User: One isoleucine on a helix of my target, an anti-sigma factor antagonist from Actinomycetota, touches a nanobody's framework, CDR2 and CDR3.

Target: MTGPTNDDSVTVDLDGDVIVVHGDIDMAGGPVLEAAMLQQEEQDPDGDRPLVIDLGDVSFIDSSGLRSLLGAGRRARARGSEVVLRRVGSEVARLLDITGTTSQFVIESHRG

Starting nanobody: EVQLVESGGGLVQAGGSLRLSCVASGITISDEVLAWYRQPPGNERDWVATIFETITNYADSVKGRFTVSRDNAKNTLYLQMNSLEPEDTATYYCWDFLNKIWGQGTLVTVSS

The predicted pose of the binder on its target:
């Protein structure tokens, strides 16, 4: 086991324009996700398409991850666009529910 | 190492007010998703309110009567409870989402 979870907790890949997150979005993972989102936003400054984030391999998200997602939501709204969350697990869904922030995102309605 | 300590509970007449405190150690309260829960006698814990950054969310049963807030300099979460009713009688707990840590609770009793 390495030190803190940041090195082992998260990777972020691109599948076309979709940001695919693997692992836990914690203190180290949050900035990694933030950088990926900002890069995609920079490529679409007029908000012509939604920012799509696949969370199917995410079992946990902490405060820094939530902050990053909410920031992306605010920026998308400012551009007349939206953030789409795919394959949202129960833990992330609960966090959005208790904070009352689910409506700031488009949650894809069918997850197998 | 993370600890949450509630205080401020007591006996109050219906229509009265109380302010609960939750002092945190081992975390920086401004960075966390924090919540108040309550457990009425003989019942399960029910969610009451959540705070994250400037976002607050409340259970329908307490909206307009309870206000969650924090003081970052004191690393303390508050719950201001106004217009108290006998059904608000419960042990009140603070909860840290990331660390999954409960405080010890503080008892609020609202008499008729």
């Amino acid at each position: 086991m390495t030190g803190p979870t940041n090195d082992d907790s998260v990777t972020v890949d691109l599948d076309g324009d979709v940001i695919v997150v693997h692992g836990d979005i914690d203190m180290a993972g949050g900035p990694v996700l933030e950088a990926a989102m900002l890069q995609q936003e920079e490529q679409d400054p007029d908000g012509d398409r939604p920012l799509v984030i696949d969370l199917g391999d995410v079992s946990f998200i902490d405060s820094s991850g939530l902050r990053s997602l909410l920031g992306a939501g605010r920026r998308a709204r400012a551009r007349g666009s939206e953030v789409v969350l795919r394959r949202v697990g129960s833990e992330v869904a609960r966090l959005l529910d208790i904070t009352g922030t689910t409506s700031q995102f488009v949650i894809e309605s069918h997850r197998g | 190492e993370v600890q949450l300590v509630e205080s401020g509970g007591g006996l109050v007449q219906a229509g009265g007010s109380l302010r609960l405190s939750c002092v945190a150690s081992g975390i920086t309260i401004s960075d966390e998703v924090l919540a108040w829960y309550r457990q009425p006698p003989g019942n399960e814990r029910d969610w009451v309110a959540t705070i994250f950054e400037t976002i607050t969310n409340y259970a329908d049963s307490v909206k307009g009567r309870f206000t969650v807030s924090r003081d970052n300099a004191k690393n303390t979460l508050y719950l201001q409870m106004n217009s108290l009713e006998p059904e608000d009688t419960a042990t009140y707990y603070c909860w840290d989402f990331l660390n999954k840590i409960w405080g010890q609770g503080t008892l609020v009793t609202v008499s008729s």

Advisor: That is the target's Ile98. All structures and binding effects here are computed, not measured. Numbering is sequential along each chain; mutated residues are the binder's, and their contact partners are the target's.

User: CDR2's Ile55 touches Thr101, and CDR3's Leu98 touches Phe60 and Asp62. Is binding worse or better with Ile55Lys + Leu98Phe?

Advisor: Far worse, by prediction, with no reliable pose. Either mutation could be responsible.

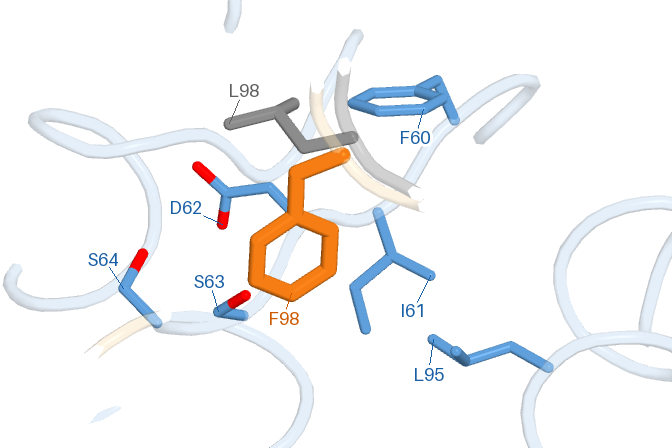
Leu98Phe overlaid on the earlier pose near Phe60 and Asp62, with old side chains gray, new orange and target residues blue. Each close-up shows one of several predicted models, with close polar atoms joined by dashes; some don't hold up in repeat predictions, and the text doesn't count them.

User: Glu53 pairs with Arg67, Phe97 contacts Leu95 and Ile98, and Lys100 pairs with Glu91. Would Glu53Trp + Phe97Val + Lys100Tyr hurt the grip?

Advisor: Yes, predicted binding weakens greatly and placement becomes uncertain, perhaps because both salt bridges go at once.

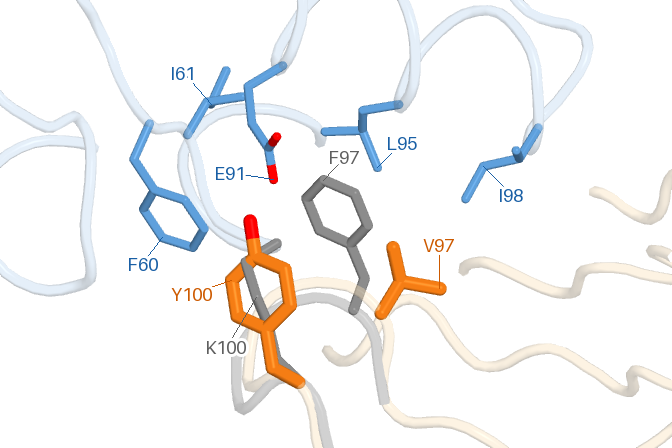
Phe97Val + Lys100Tyr overlaid on the earlier pose near Glu91, Leu95 and Ile98.

User: CDR2's Phe52 lies against Ser63, Leu66 and Leu70. What happens with Phe52Tyr + Lys100Ile, which also removes Glu91's partner?

Advisor: Modelled binding gets weaker, without a trustworthy pose. A hydroxyl may sit poorly among leucines, though the lost charge could contribute.

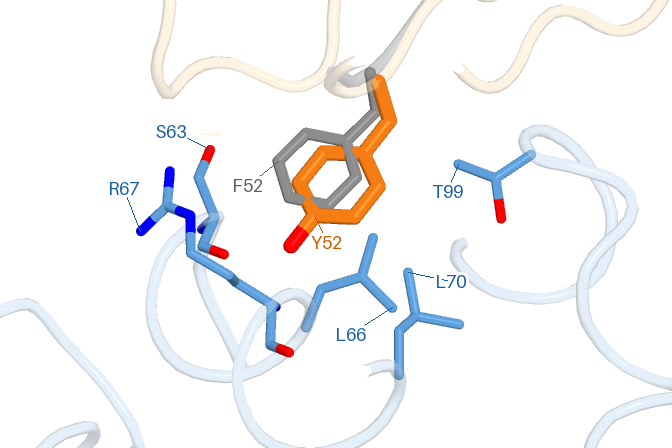
Phe52Tyr overlaid on the earlier pose near Leu66 and Leu70.

User: Would Phe52Tyr + Leu98Tyr + Lys100Arg, at those same contacts, be preferred over the running best?

Advisor: No, the starting design is predicted to bind far better. Position 100 stays positive, yet the pose is again unresolved, casting some suspicion on the shared Tyr52.

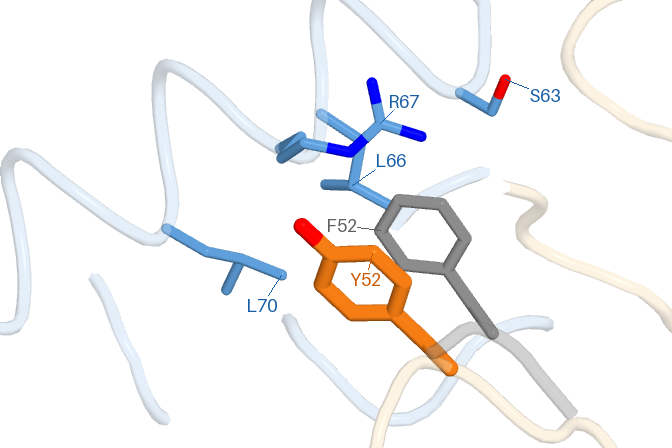
Phe52Tyr near Ser63, Leu66 and Leu70.

User: CDR1's Val33 touches Leu95, and Lys100 still pairs with Glu91. Does Val33Ile + Lys100Gly improve affinity?

Advisor: No, predicted affinity is about steady, so the running best stays. Ile33 adds Ser63, while the salt bridge disappears and Phe97 leaves Ile98. The bridge seems dispensable, unless the isoleucine compensates.

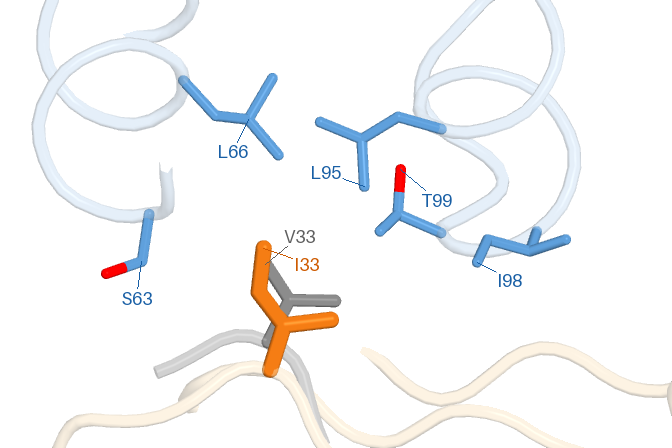
Val33Ile near Ser63 and Leu95.

User: Asp31 makes a backbone hydrogen bond with Ser63, while Phe97 and Leu98 cover Leu95, Ile98, Phe60 and Asp62. Is Asp31Thr + Phe97Ile + Leu98Met a poorer binder?

Advisor: Yes, poorer in the prediction. With no dependable pose, contacts cannot explain why.

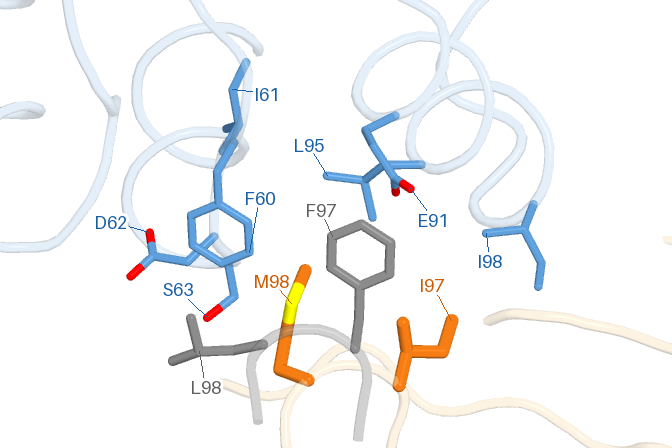
Phe97Ile + Leu98Met near Phe60, Leu95 and Ile98.

User: CDR2's Thr54 has no lasting contact, unlike Phe97 on Leu95 and Ile98. Is binding worse or better with Thr54Asp + Phe97Val?

Advisor: Better, as modelled, making this the running best. Val97 keeps Ile98, and the binder's Leu98 picks up Leu95. Asp54 makes no steady contact, so the gain is hard to assign. Valine alone probably doesn't explain the earlier loss with Phe97Val.

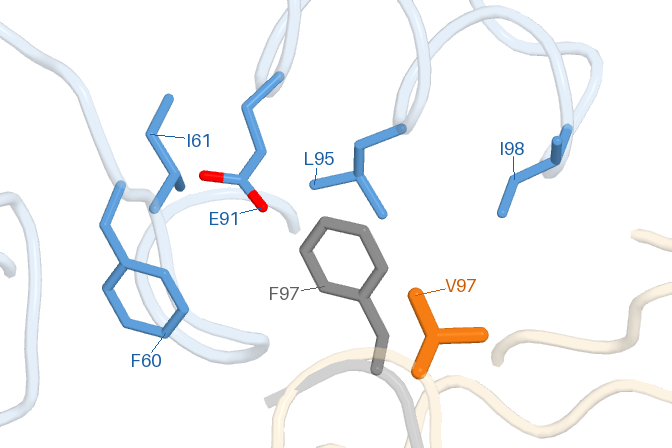
Phe97Val near Leu95 and Ile98.

User: Glu53 pairs with Arg67, Val97 touches Ile98, and Leu98 spans Phe60, Asp62, Ser63 and Leu95. Would Glu53Asp + Val97Phe + Leu98Phe hurt the grip?

Advisor: No, it is expected to improve it, and all three carry forward. Asp53 keeps the salt bridge, Phe97 meets Glu91, Arg94 and Leu95, and Phe98 retains the leucine's partners. The binder's Ser30 gains a backbone hydrogen bond with Arg67, Val33 reaches Thr99, and Tyr37 reaches Ile98, although Asn57 stops packing there. The shorter acid and larger ring may seat the loops more snugly.

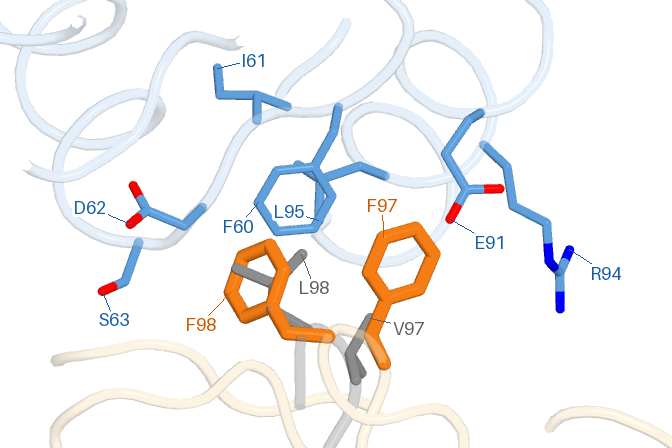
Leu98Phe + Val97Phe near Phe60, Arg94 and Leu95.

User: With Asp53 on Arg67 and Ile55 on Thr101, what happens if we go with Asp53Glu + Ile55Lys?

Advisor: Computed binding gets much weaker, with no credible pose. Glutamate served earlier designs, whereas Lys55 now features in two large losses. Its charge may not suit the spot beside Thr101.

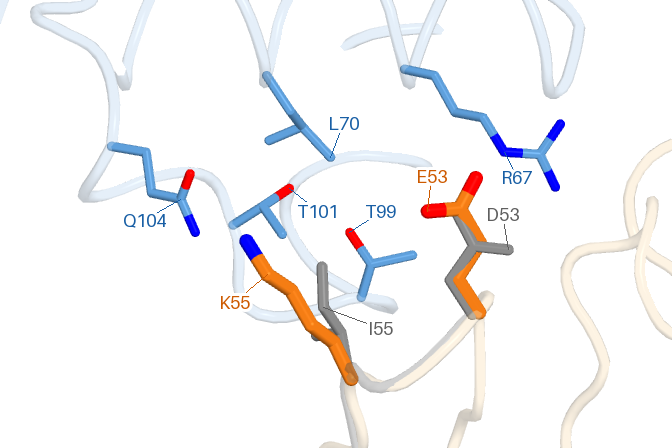
Ile55Lys + Asp53Glu overlaid on the earlier pose near Arg67 and Thr101.

User: Asp31 bonds with Ser63, and CDR3's Trp95 rests against Ile98. Would Asp31Ser + Trp95Ile be preferred?

Advisor: No, the running best is predicted to bind far better. Ser31 only grazes Ser63 and Arg67, and Ile95 loses contact. Asn57 regains packing on Ile98, but Ser30, Val33 and Tyr37 each lose a partner, suggesting the smaller side chains loosen the interface.

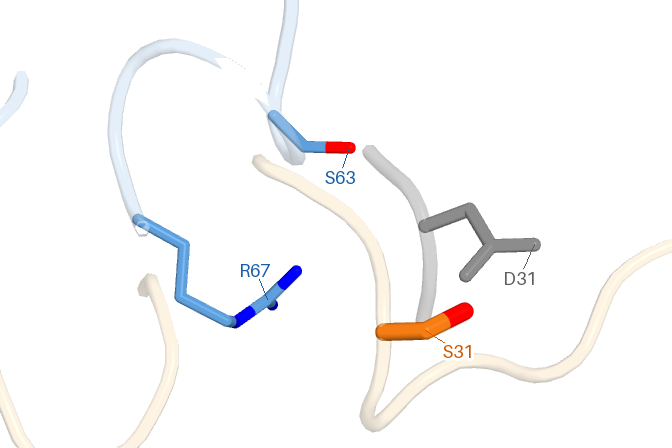
Asp31Ser near Ser63 and Arg67.

User: CDR1's Ala35 hardly reaches Ile98, and Asp31 still holds Ser63. Does Asp31Asn + Ala35Val improve affinity?

Advisor: Yes, predicted affinity improves, giving a new running best. Asn31 preserves the backbone hydrogen bond, and Val35 packs against Ile98. Its extra methyl groups plausibly fill a hydrophobic gap, though neither mutation is tested alone.

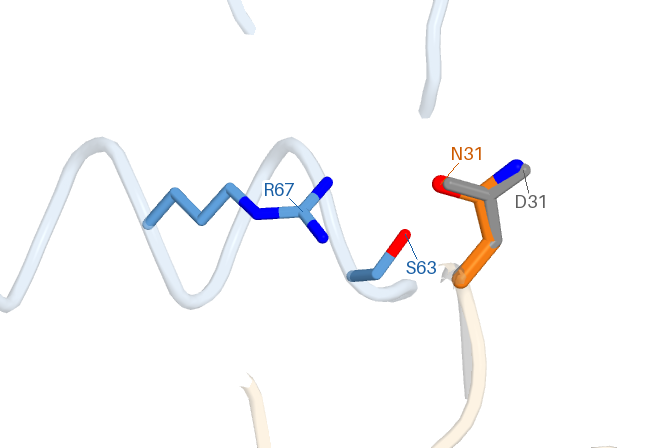
Asp31Asn near Ser63 and Arg67.

User: CDR2's Asn57 hydrogen-bonds to Ile98's backbone and touches Thr99 and Gly100. Phe98 covers Ile61, Asp62, Ser63 and Leu95. Is Asn57Leu + Phe98Trp a poorer binder?

Advisor: Yes, far poorer, by prediction. Leu57's side chain cannot hydrogen-bond and keeps only Gly100. Trp98 trades Ser63 for Phe60, while the binder's Ser30, Val33 and Trp47 lose contacts. Both lost bonding and added bulk may matter.

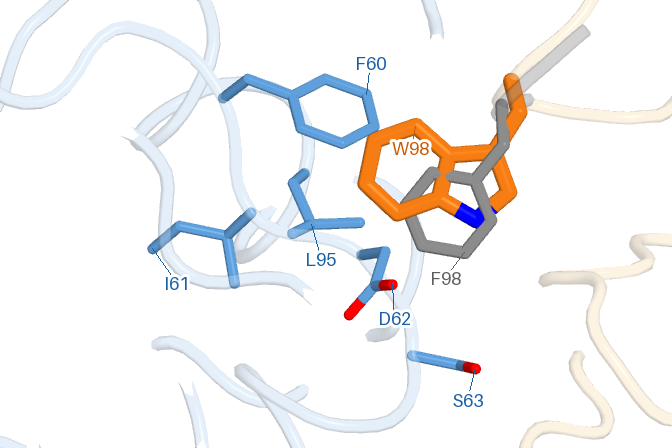
Phe98Trp near Phe60, Ile61 and Leu95.

User: Asp53 pairs with Arg67, and Phe98 covers that same patch. Is binding worse or better with Asp53Ser + Phe98Ser?

Advisor: Far worse, as modelled. Ser53 merely brushes Arg67, and Ser98 scarcely reaches Phe60 and Asp62. Ser30 loses its bond and Val35 leaves Ile98. Serine probably offers neither the charge nor the bulk required.

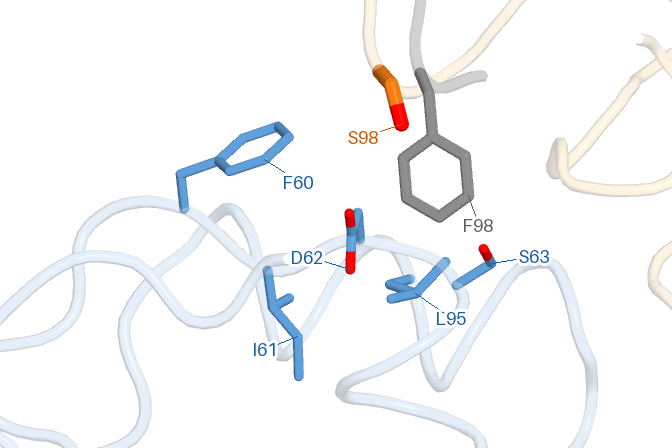
Phe98Ser near Phe60 and Asp62.

User: Ser30 bonds with Arg67, and Lys100 pairs with Glu91. CDR2's Thr50 bonds to Ile98's backbone, touching Ile98 and Thr99. Would Ser30Phe + Thr50Ile + Lys100Arg hurt the grip?

Advisor: Yes, predicted binding weakens greatly. Ile50 keeps the packing but lacks the bonding hydroxyl, and Phe30 only skims Arg67. Arg100 retains Glu91 but approaches the like-charged Arg94, while Val33 and Tyr37 each lose a contact. Lost hydrogen bonds and repulsion could both contribute.

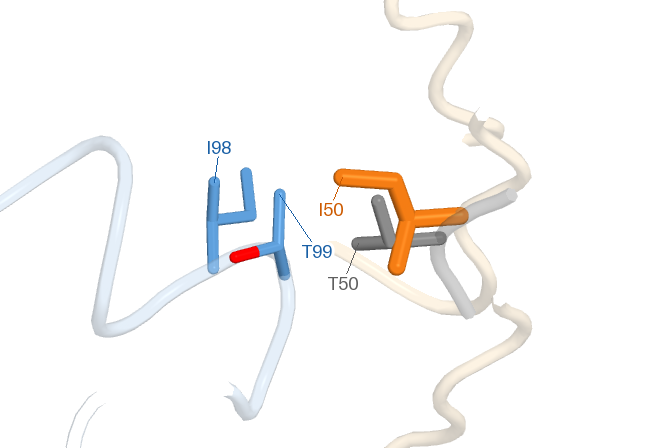
Thr50Ile near Ile98 and Thr99.

User: Asn31, Asp53 and Asn57 hold Ser63, Arg67 and Ile98's backbone, respectively. What happens with Asn31Trp + Asp53Asn + Asn57Leu?

Advisor: Expected binding falls sharply, and no pose is convincing. Altering three polar anchors together may be too much.

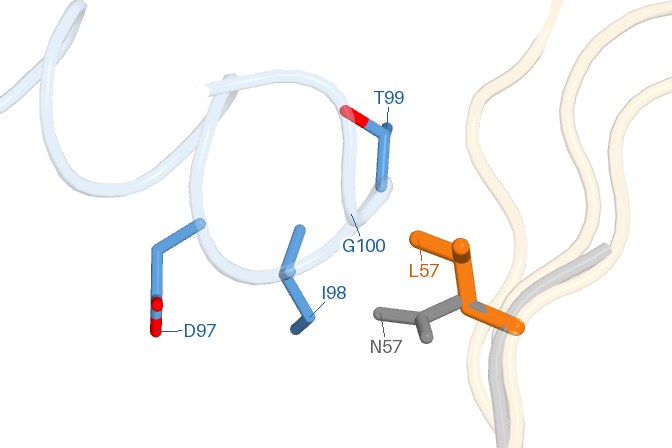
Asn57Leu overlaid on the earlier pose near Ile98, Thr99 and Gly100.

User: Would Asn57Glu + Phe98Val, changing the partners of Ile98's backbone and the Ile61 patch, be preferred?

Advisor: No, the running best binds far better in the prediction. The pose is uncertain, but glutamate cannot donate a hydrogen bond to a backbone carbonyl, and valine may be too small.

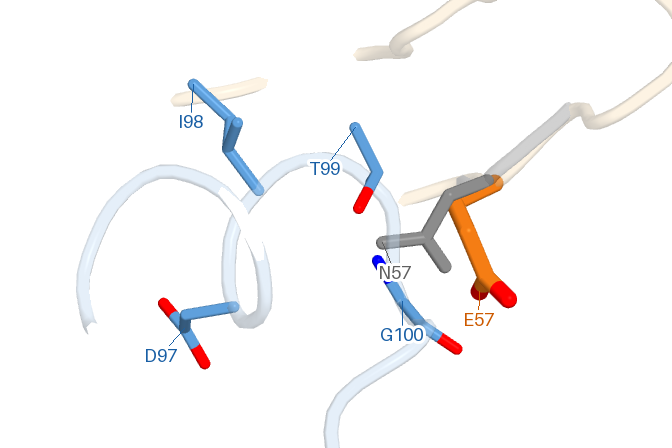
Asn57Glu overlaid on the earlier pose near Asp97, Ile98 and Gly100.

User: Thr50 bonds to Ile98's backbone, and Ile55 touches Thr101. Does Thr50Tyr + Ile55Leu improve affinity?

Advisor: No, computed affinity drops steeply, leaving no clear pose. Tyrosine may be too bulky for the threonine's place, though the leucine is not cleared.

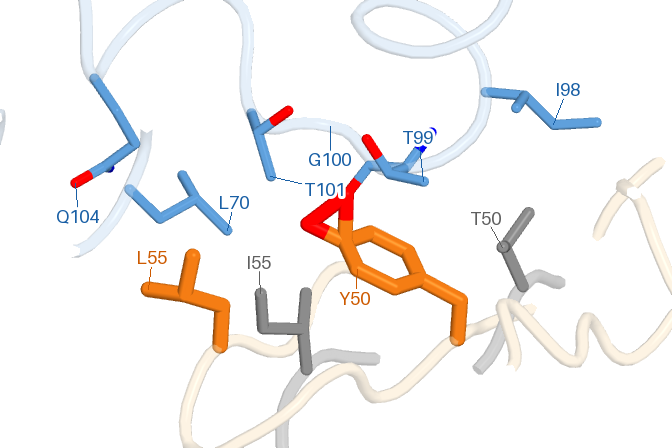
Thr50Tyr + Ile55Leu near Ile98, Thr99 and Thr101.

User: Phe52 now touches Ser63, Leu66 and Arg67, and Phe98 covers Ile61, Asp62, Ser63 and Leu95. Is Phe52Leu + Phe98Ile a poorer binder?

Advisor: Yes, it is predicted to be far poorer. Leu52 loses Arg67, Ile98 of the binder reaches only Phe60 and Asp62, and Val33 leaves Thr99. The rings probably cover surface that smaller side chains cannot.

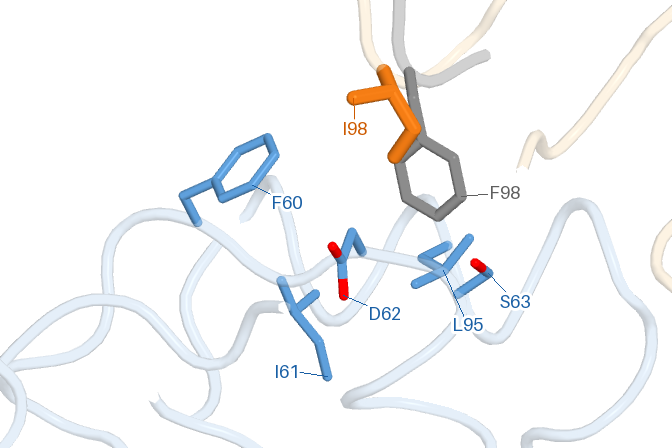
Phe98Ile near Phe60, Asp62 and Leu95.

User: Which design comes out best, and what does this target want?

Advisor: The best carries Asp31Asn + Ala35Val + Glu53Asp + Thr54Asp + Leu98Phe, with Phe97 restored. It is predicted to bind far better than the start, with a confidently modelled interface.

Final nanobody: EVQLVESGGGLVQAGGSLRLSCVASGITISNEVLVWYRQPPGNERDWVATIFDDITNYADSVKGRFTVSRDNAKNTLYLQMNSLEPEDTATYYCWDFFNKIWGQGTLVTVSS

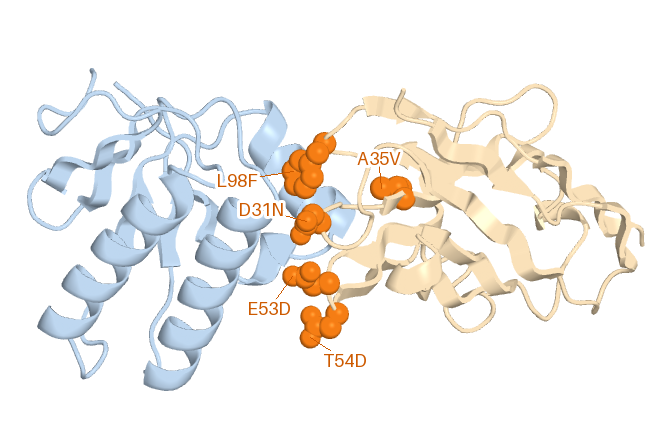
The final complex, target pale blue and binder pale orange, with side chains that differ from the start as orange spheres.

The predictions favor surrounding the target's Ile98 and Leu95 with hydrophobic side chains: the binder's Val33, Val35, Trp47 and Phe97, plus Tyr37, which also hydrogen-bonds to Arg94. They favor phenylalanine at binder position 52, against Leu66 and Arg67, and at 98, against Ile61 through Ser63. Small polar Thr50 and Asn57 suit the backbone of the target's Ile98, an acid at 53 suits Arg67, and Ser30 and Asn31 add backbone hydrogen bonds. Lys100's salt bridge looks less essential.

Since mutations come in groups, the cautions are inferences: avoid lysine at binder position 55, tyrosine at 52, small residues at 98, and losing the acid at 53 or the hydrogen bonds at 50 and 57.